# Editing a minibinder against UPF0342 protein lmo2223

The surface this minibinder covers on lmo2223, a UPF0342 protein from Listeriaceae, is mostly helical, with a short loop alongside. Its hydrophobic side chains lie among glutamines and acidic residues.

Target sequence: MAVNIYDLAHDLDKGIRETPEFISLQDAYREVNENADAKAKFERFRDVQVTIQEKQMTGQEIDDETVDVAQQVAQEVQENELIVKLMEKEQAMSTIINDLNRIIMTPLQDLYNVAND

Starting binder, 71 residues: MSLLDLLFRAANREGGSLTRLEFVKVLKFIEALKNSDDDEEKREIYEELREFLEENSEEMAEALDEYEAQQ

A model of the two together, with the target as the first chain:
Amino acid sequence: MAVNIYDLAHDLDKGIRETPEFISLQDAYREVNENADAKAKFERFRDVQVTIQEKQMTGQEIDDETVDVAQQVAQEVQENELIVKLMEKEQAMSTIINDLNRIIMTPLQDLYNVAND
Amino acid sequence: MSLLDLLFRAANREGGSLTRLEFVKVLKFIEALKNSDDDEEKREIYEELREFLEENSEEMAEALDEYEAQQ
Repeated sequence: MAVNIYDLAHDLDKGIRETPEFISLQDAYREVNENADAKAKFERFRDVQVTIQEKQMTGQEIDDETVDVAQQVAQEVQENELIVKLMEKEQAMSTIINDLNRIIMTPLQDLYNVAND
Repeated sequence: MSLLDLLFRAANREGGSLTRLEFVKVLKFIEALKNSDDDEEKREIYEELREFLEENSEEMAEALDEYEAQQ
């Protein structure tokens, strides 16, 4: 009888999908995608985020032009109530994911942080 | 190095990344700092951002404090 860690991970996947935070996120995402104006603005903001993430991962500085575009798009998404709602639900879900990651990391943290005890 | 660069690096050291809401908030605060010409107003803007970042990441809040000290 051996523990299959990936079976446990699939159970966690199922549990996440059942949380009220995830269900709220799904509903908010659907509302954005069903509104053409909101969807277009959200996709443009996502494209800006991808650009900045690629620059960060490759060690490039984020230049002023990129920041200016990001600020323009951020203003547009901030004015859209459907997108703001979506971002709030994303934040709530992120808290849950961060908590789960912290739990998953404890075996390694315990291993490396016990030097004083 | 820009504030945004510093905050991305701080979030990455924690094994995470900026959420969209965090990203929007930071961009808004960068703009507010650019538009301010009053030192007391700037300190209030920094404190507001710090309080927001602290809720999700002490590392990002510390990076903000270091950035502010260099300005």

The binder's first helix meets target I52, Q56 and I62, while its second spans a patch including target F45, Q71, M87 and Q91. Each trial edits the parent sequence, meaning the best design so far. All structures and outcomes here come from computation, not from an assay.

## Trial 1: L4→F + N12→H

Q: Should L4→F + N12→H go into affinity maturation?

A: Optional; predicted binding is about the same, so the parent sequence stays. In helix 1, F4 reaches target I52 and V67 as well as I62, while H12, like asparagine, only grazes target Q56. The extra packing brings the pair no clear benefit.

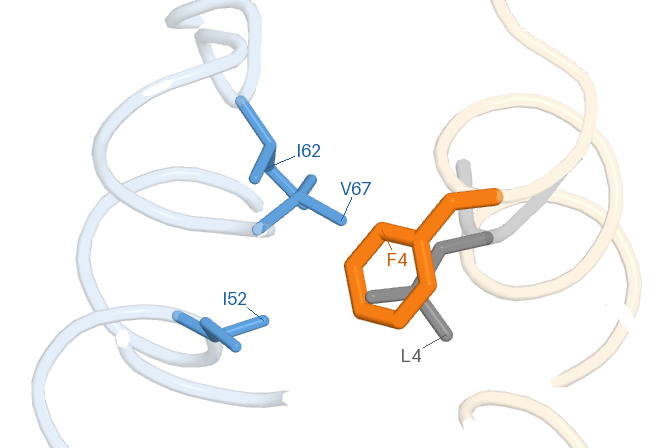
L4→F beside target I52, I62 and V67, with the old side chain gray, the new one orange and target residues blue. These views use one predicted model apiece and draw its polar contacts as dashes; the text goes by what most predictions agree on, which may be fewer bonds.

## Trial 2: F8→M + K28→L

Q: Should I expect F8→M + K28→L to leave binding intact, or change it?

A: Change it, much for the better in the prediction, and both edits carry forward. In helix 1, M8 trades target I52 for I62 and adds a backbone hydrogen bond to target Q56. In helix 2, K28 hardly reached target Q78, whereas leucine rests against target A74, Q75 and Q78, plausibly covering their nonpolar carbons.

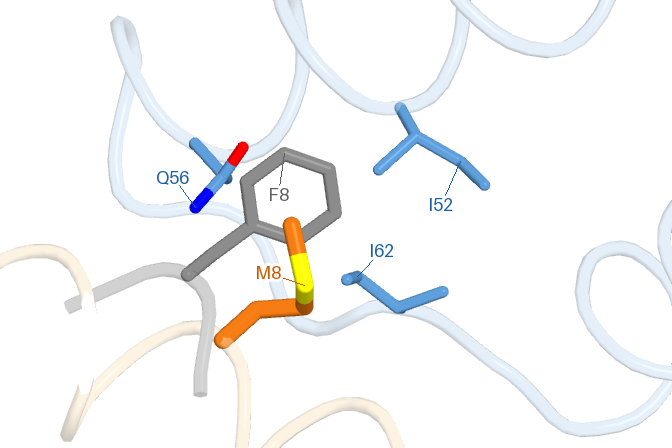
F8→M with target I52, Q56 and I62.

## Trial 3: R20→L + E22→S

Q: Could you check whether R20→L + E22→S gives the target a stronger partner?

A: No, a far weaker one is predicted. In helix 2, leucine keeps R20's packing against target F42, F45 and M87, but loses the salt bridge to target E90 and hydrogen bond to target Q49. S22 gives up a hydrogen bond to target Q91, so either edit could be responsible.

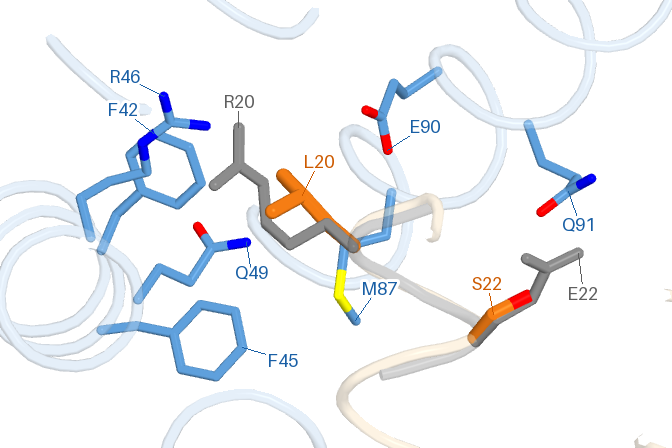
R20→L + E22→S with target F45, Q49, E90 and Q91.

## Trial 4: S2→Y + L28→H

Q: Is the S2→Y + L28→H variant a stronger binder than the parent sequence?

A: No, it is modelled as much weaker. Binder position 2, in the opening loop, moves its hydrogen bond from the target's I62 backbone to target D64. H28 loses leucine's packing and only brushes target Q78, suggesting that a polar ring suits this patch poorly.

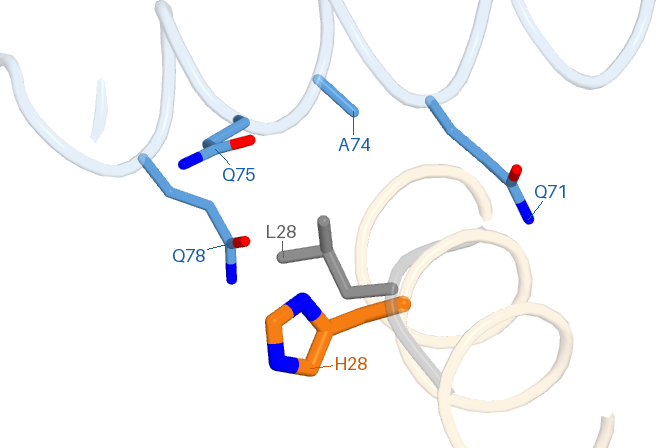
L28→H with target Q71, A74, Q75 and Q78.

## Trial 5: L4→I + M8→N

Q: With L4→I + M8→N, would the complex be more or less stable?

A: Far less stable, by prediction. L4 lay against target I62 and V67, and M8 against target Q56 and I62. Neither replacement holds a lasting contact, and the binder sits differently, hinting that these positions anchor helix 1.

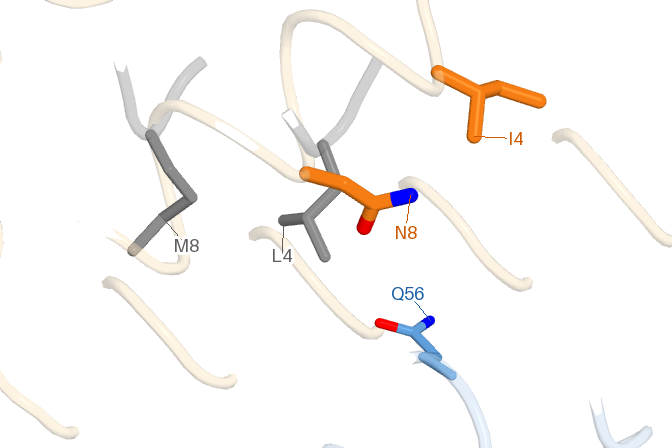
L4→I + M8→N near target Q56, with the old binder overlaid on the new pose.

## Trial 6: R9→D + E59→D

Q: Does R9→D + E59→D belong in affinity maturation?

A: No; it is predicted to undermine binding. R9 in helix 1 skims target G59, Q60 and E61, while D9 skims target Q56. Binder position 59, in helix 4, makes no consistent contact either way. Repulsion from target E61 is conceivable, but the contacts explain little.

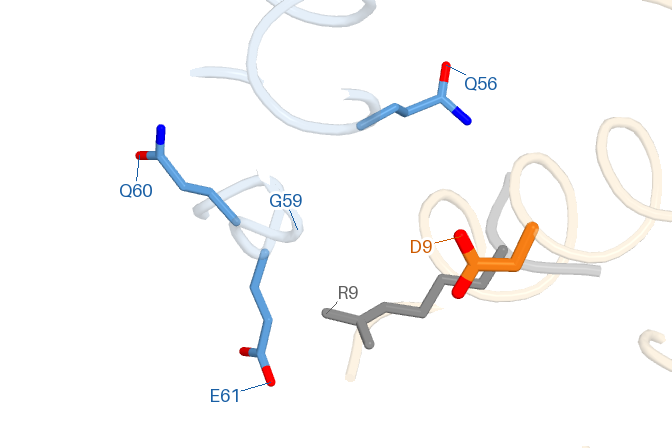
R9→D with target Q56, G59, Q60 and E61.

## Trial 7: I30→T

Q: Will I30→T leave binding intact, or change it?

A: Predicted binding changes for the better, and T30 joins the parent sequence. Isoleucine in helix 2 scarcely met target Q71; threonine's hydroxyl hydrogen-bonds to it. That apparently outweighs binder L27 losing its own contacts with the same glutamine.

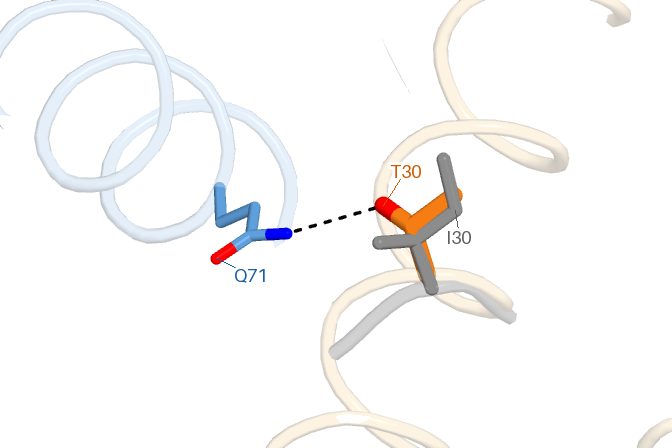
I30→T with target Q71.

## Trial 8: M8→A + E22→Y

Q: Does M8→A + E22→Y give the target a stronger partner?

A: No, the computed partner is far weaker. A8, probably too short, loses methionine's contacts with target Q56 and I62. Y22 still leans on target Q91 but lacks glutamate's hydrogen bond. Both losses may contribute.

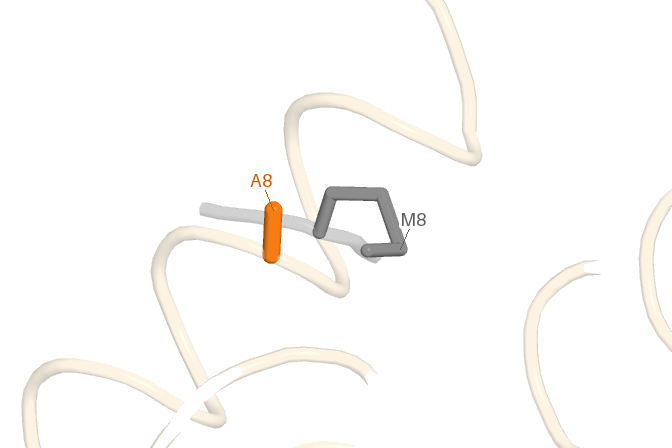
M8→A, with the old binder overlaid on the new pose and no target residue near enough to draw.

## Trial 9: R20→A + L21→R

Q: Does the R20→A + L21→R variant bind more strongly than the parent sequence?

A: No, it is expected to be weaker. Of R20's broad network, alanine retains only target M87. Next door, R21 keeps leucine's contacts with target M87 and Q91 but drops target E88.

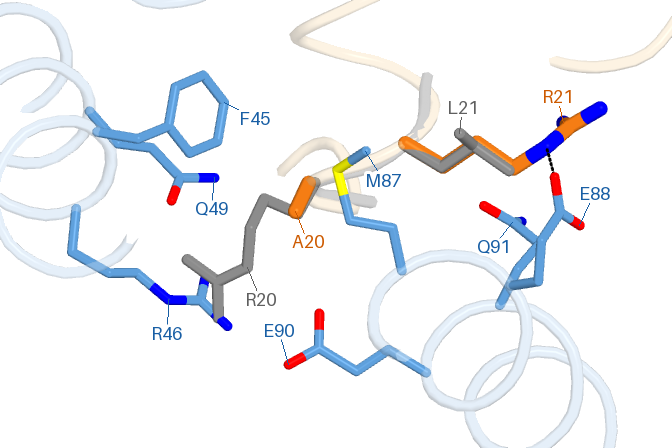
R20→A + L21→R with target F45, Q49, M87, E88, E90 and Q91.

## Trial 10: R20→S

Q: Would R20→S make the complex more or less stable?

A: Much less stable, as modelled. Serine hydrogen-bonds to target Q49 and E90, but forfeits the salt bridge and the packing against target F42 and F45. This lone edit suggests that hydrogen bonds cannot replace arginine's length and charge.

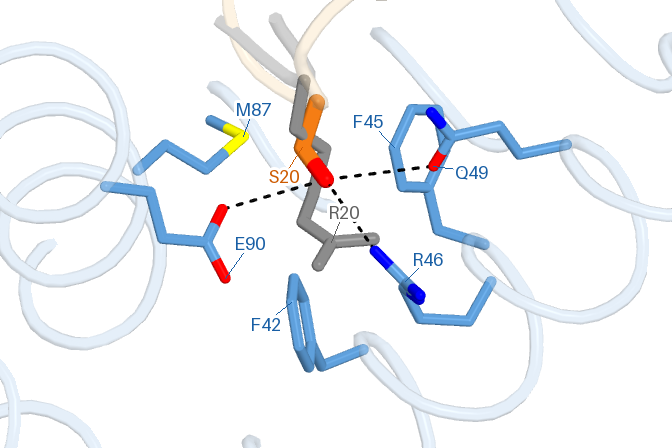
R20→S with target F42, F45, Q49, M87 and E90.

## Trial 11: N12→V + E31→G

Q: Should N12→V + E31→G enter affinity maturation?

A: Optional; computed binding seems unaffected, and neither edit is kept. V12 settles against target Q56, while G31 in helix 2 loses packing with target Q71 and a hydrogen bond to target Q75. Either these contacts matter little or the changes cancel.

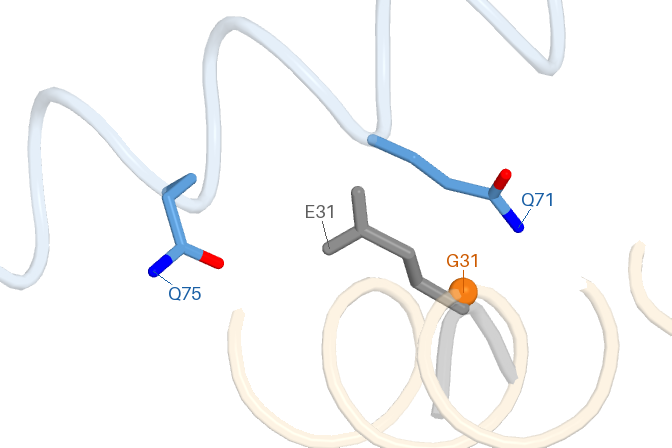
E31→G with target Q71 and Q75.

## Trial 12: M8→Q

Q: Should I expect M8→Q to preserve binding, or change it?

A: Change it, with a large predicted loss. Contacts with target Q56 and I62 disappear from this position, and the binder docks differently. Glutamine is about methionine's size, so its polarity is the likely problem.

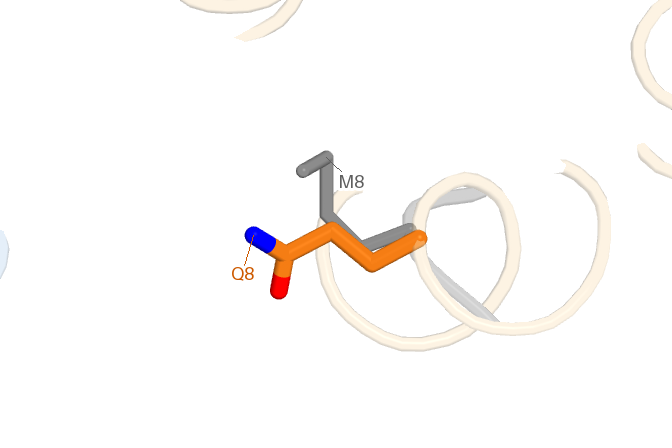
M8→Q, with the old binder superimposed on the new pose and no target residue close enough to show.

## Trial 13: T30→N

Q: Could T30→N give the target a stronger partner?

A: No, a weaker one is predicted. Asparagine loses threonine's hydrogen bond and hardly reaches target Q71. Being polar seems insufficient here; the bonding group probably needs precise placement.

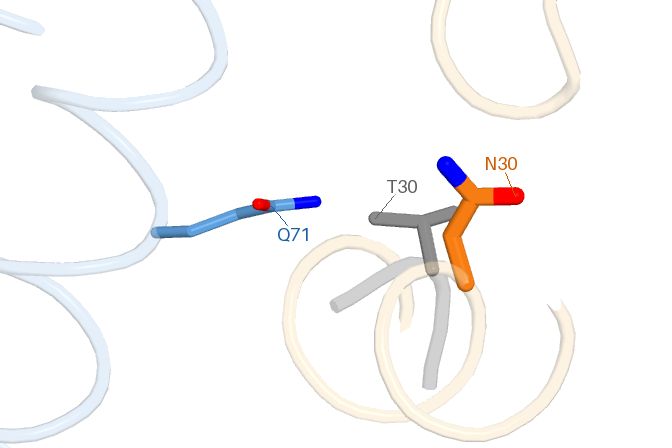
T30→N with target Q71.

## Trial 14: L28→F + K34→Y

Q: Is the L28→F + K34→Y variant a stronger binder?

A: No, it is computed to be far weaker. F28 touches the same target residues as leucine. Further along helix 2, Y34 loses lysine's salt bridge to target D68 and hydrogen bond to target Q71. That is the more visible loss, although the bulkier F28 may share the blame.

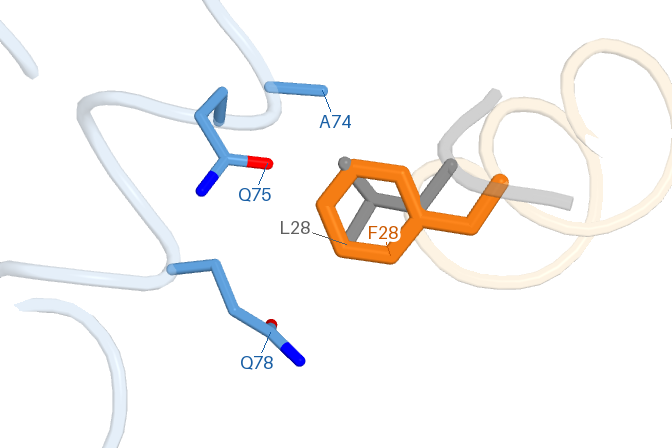
L28→F with target A74, Q75 and Q78.

## Trial 15: M8→F

Q: If M8→F went into the binder, would the complex be more or less stable?

A: Less stable, in the prediction. The restored phenylalanine keeps methionine's contacts and adds target I52, so contacts alone do not explain this. Perhaps a flexible chain fits better than a rigid ring. The reversal suggests that M8 contributed to the gain in trial 2.

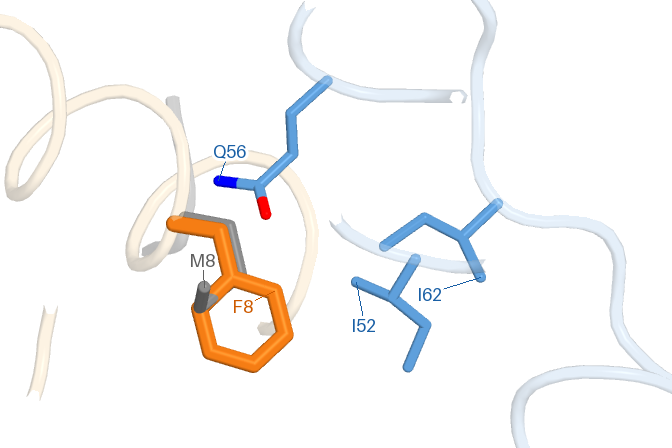
M8→F with target I52, Q56 and I62.

## Trial 16: S2→N + L4→F

Q: Should S2→N + L4→F go into affinity maturation?

A: Yes; it boosts predicted binding, and both edits are kept. S2 only grazed the target in this parent sequence, whereas N2 hydrogen-bonds to target D64 and the target's I62 backbone. F4 extends leucine's packing from target V67 to target I52 and I62. F4 brought no gain alongside H12 in trial 1, so N2 or the combination may matter, but neither edit is tested alone.

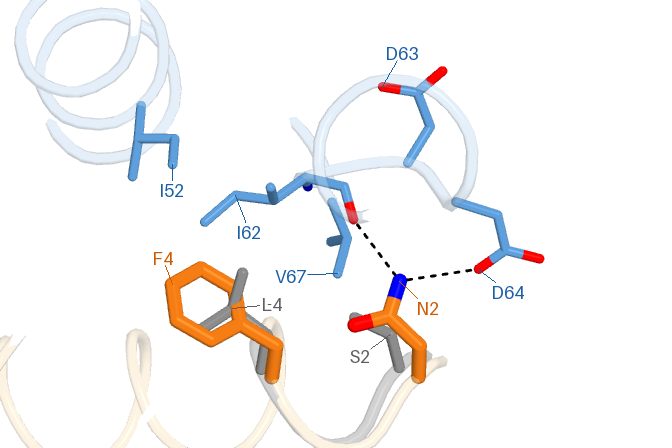
S2→N + L4→F with target I52, I62, D63, D64 and V67.

## The resulting design

The best design carries S2→N + L4→F + F8→M + K28→L + I30→T. It is predicted to bind far better than the start, with a confidently modelled interface.

Final sequence: MNLFDLLMRAANREGGSLTRLEFVKVLLFTEALKNSDDDEEKREIYEELREFLEENSEEMAEALDEYEAQQ

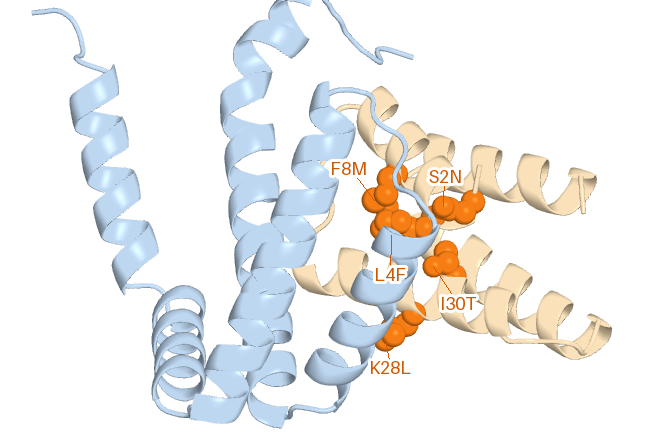
The final complex, with the target pale blue, the binder pale orange and side chains that differ from the start as orange spheres.

## What this target wants

On binder helix 2, the predictions favor arginine at 20, whose long chain covers target F42, F45 and M87 while its charged tip pairs with target E90. They also favor threonine at 30, bonding to target Q71. Leucine at 28 against target A74, glutamate at 22 beside target Q91 and lysine at 34 opposite target D68 look worth keeping, though that evidence comes from paired edits.

Around target I62, the predictions favor a flexible, hydrophobic methionine at binder position 8, plus the pairing of a hydrogen-bonding asparagine at 2 with an aromatic phenylalanine at 4.

They argue against shortening or neutralizing R20, putting a polar amide at 8, or swapping T30 for asparagine. Extra contacts alone are an unreliable guide: phenylalanine at 8 touches more of the target than methionine, yet is predicted to bind less well.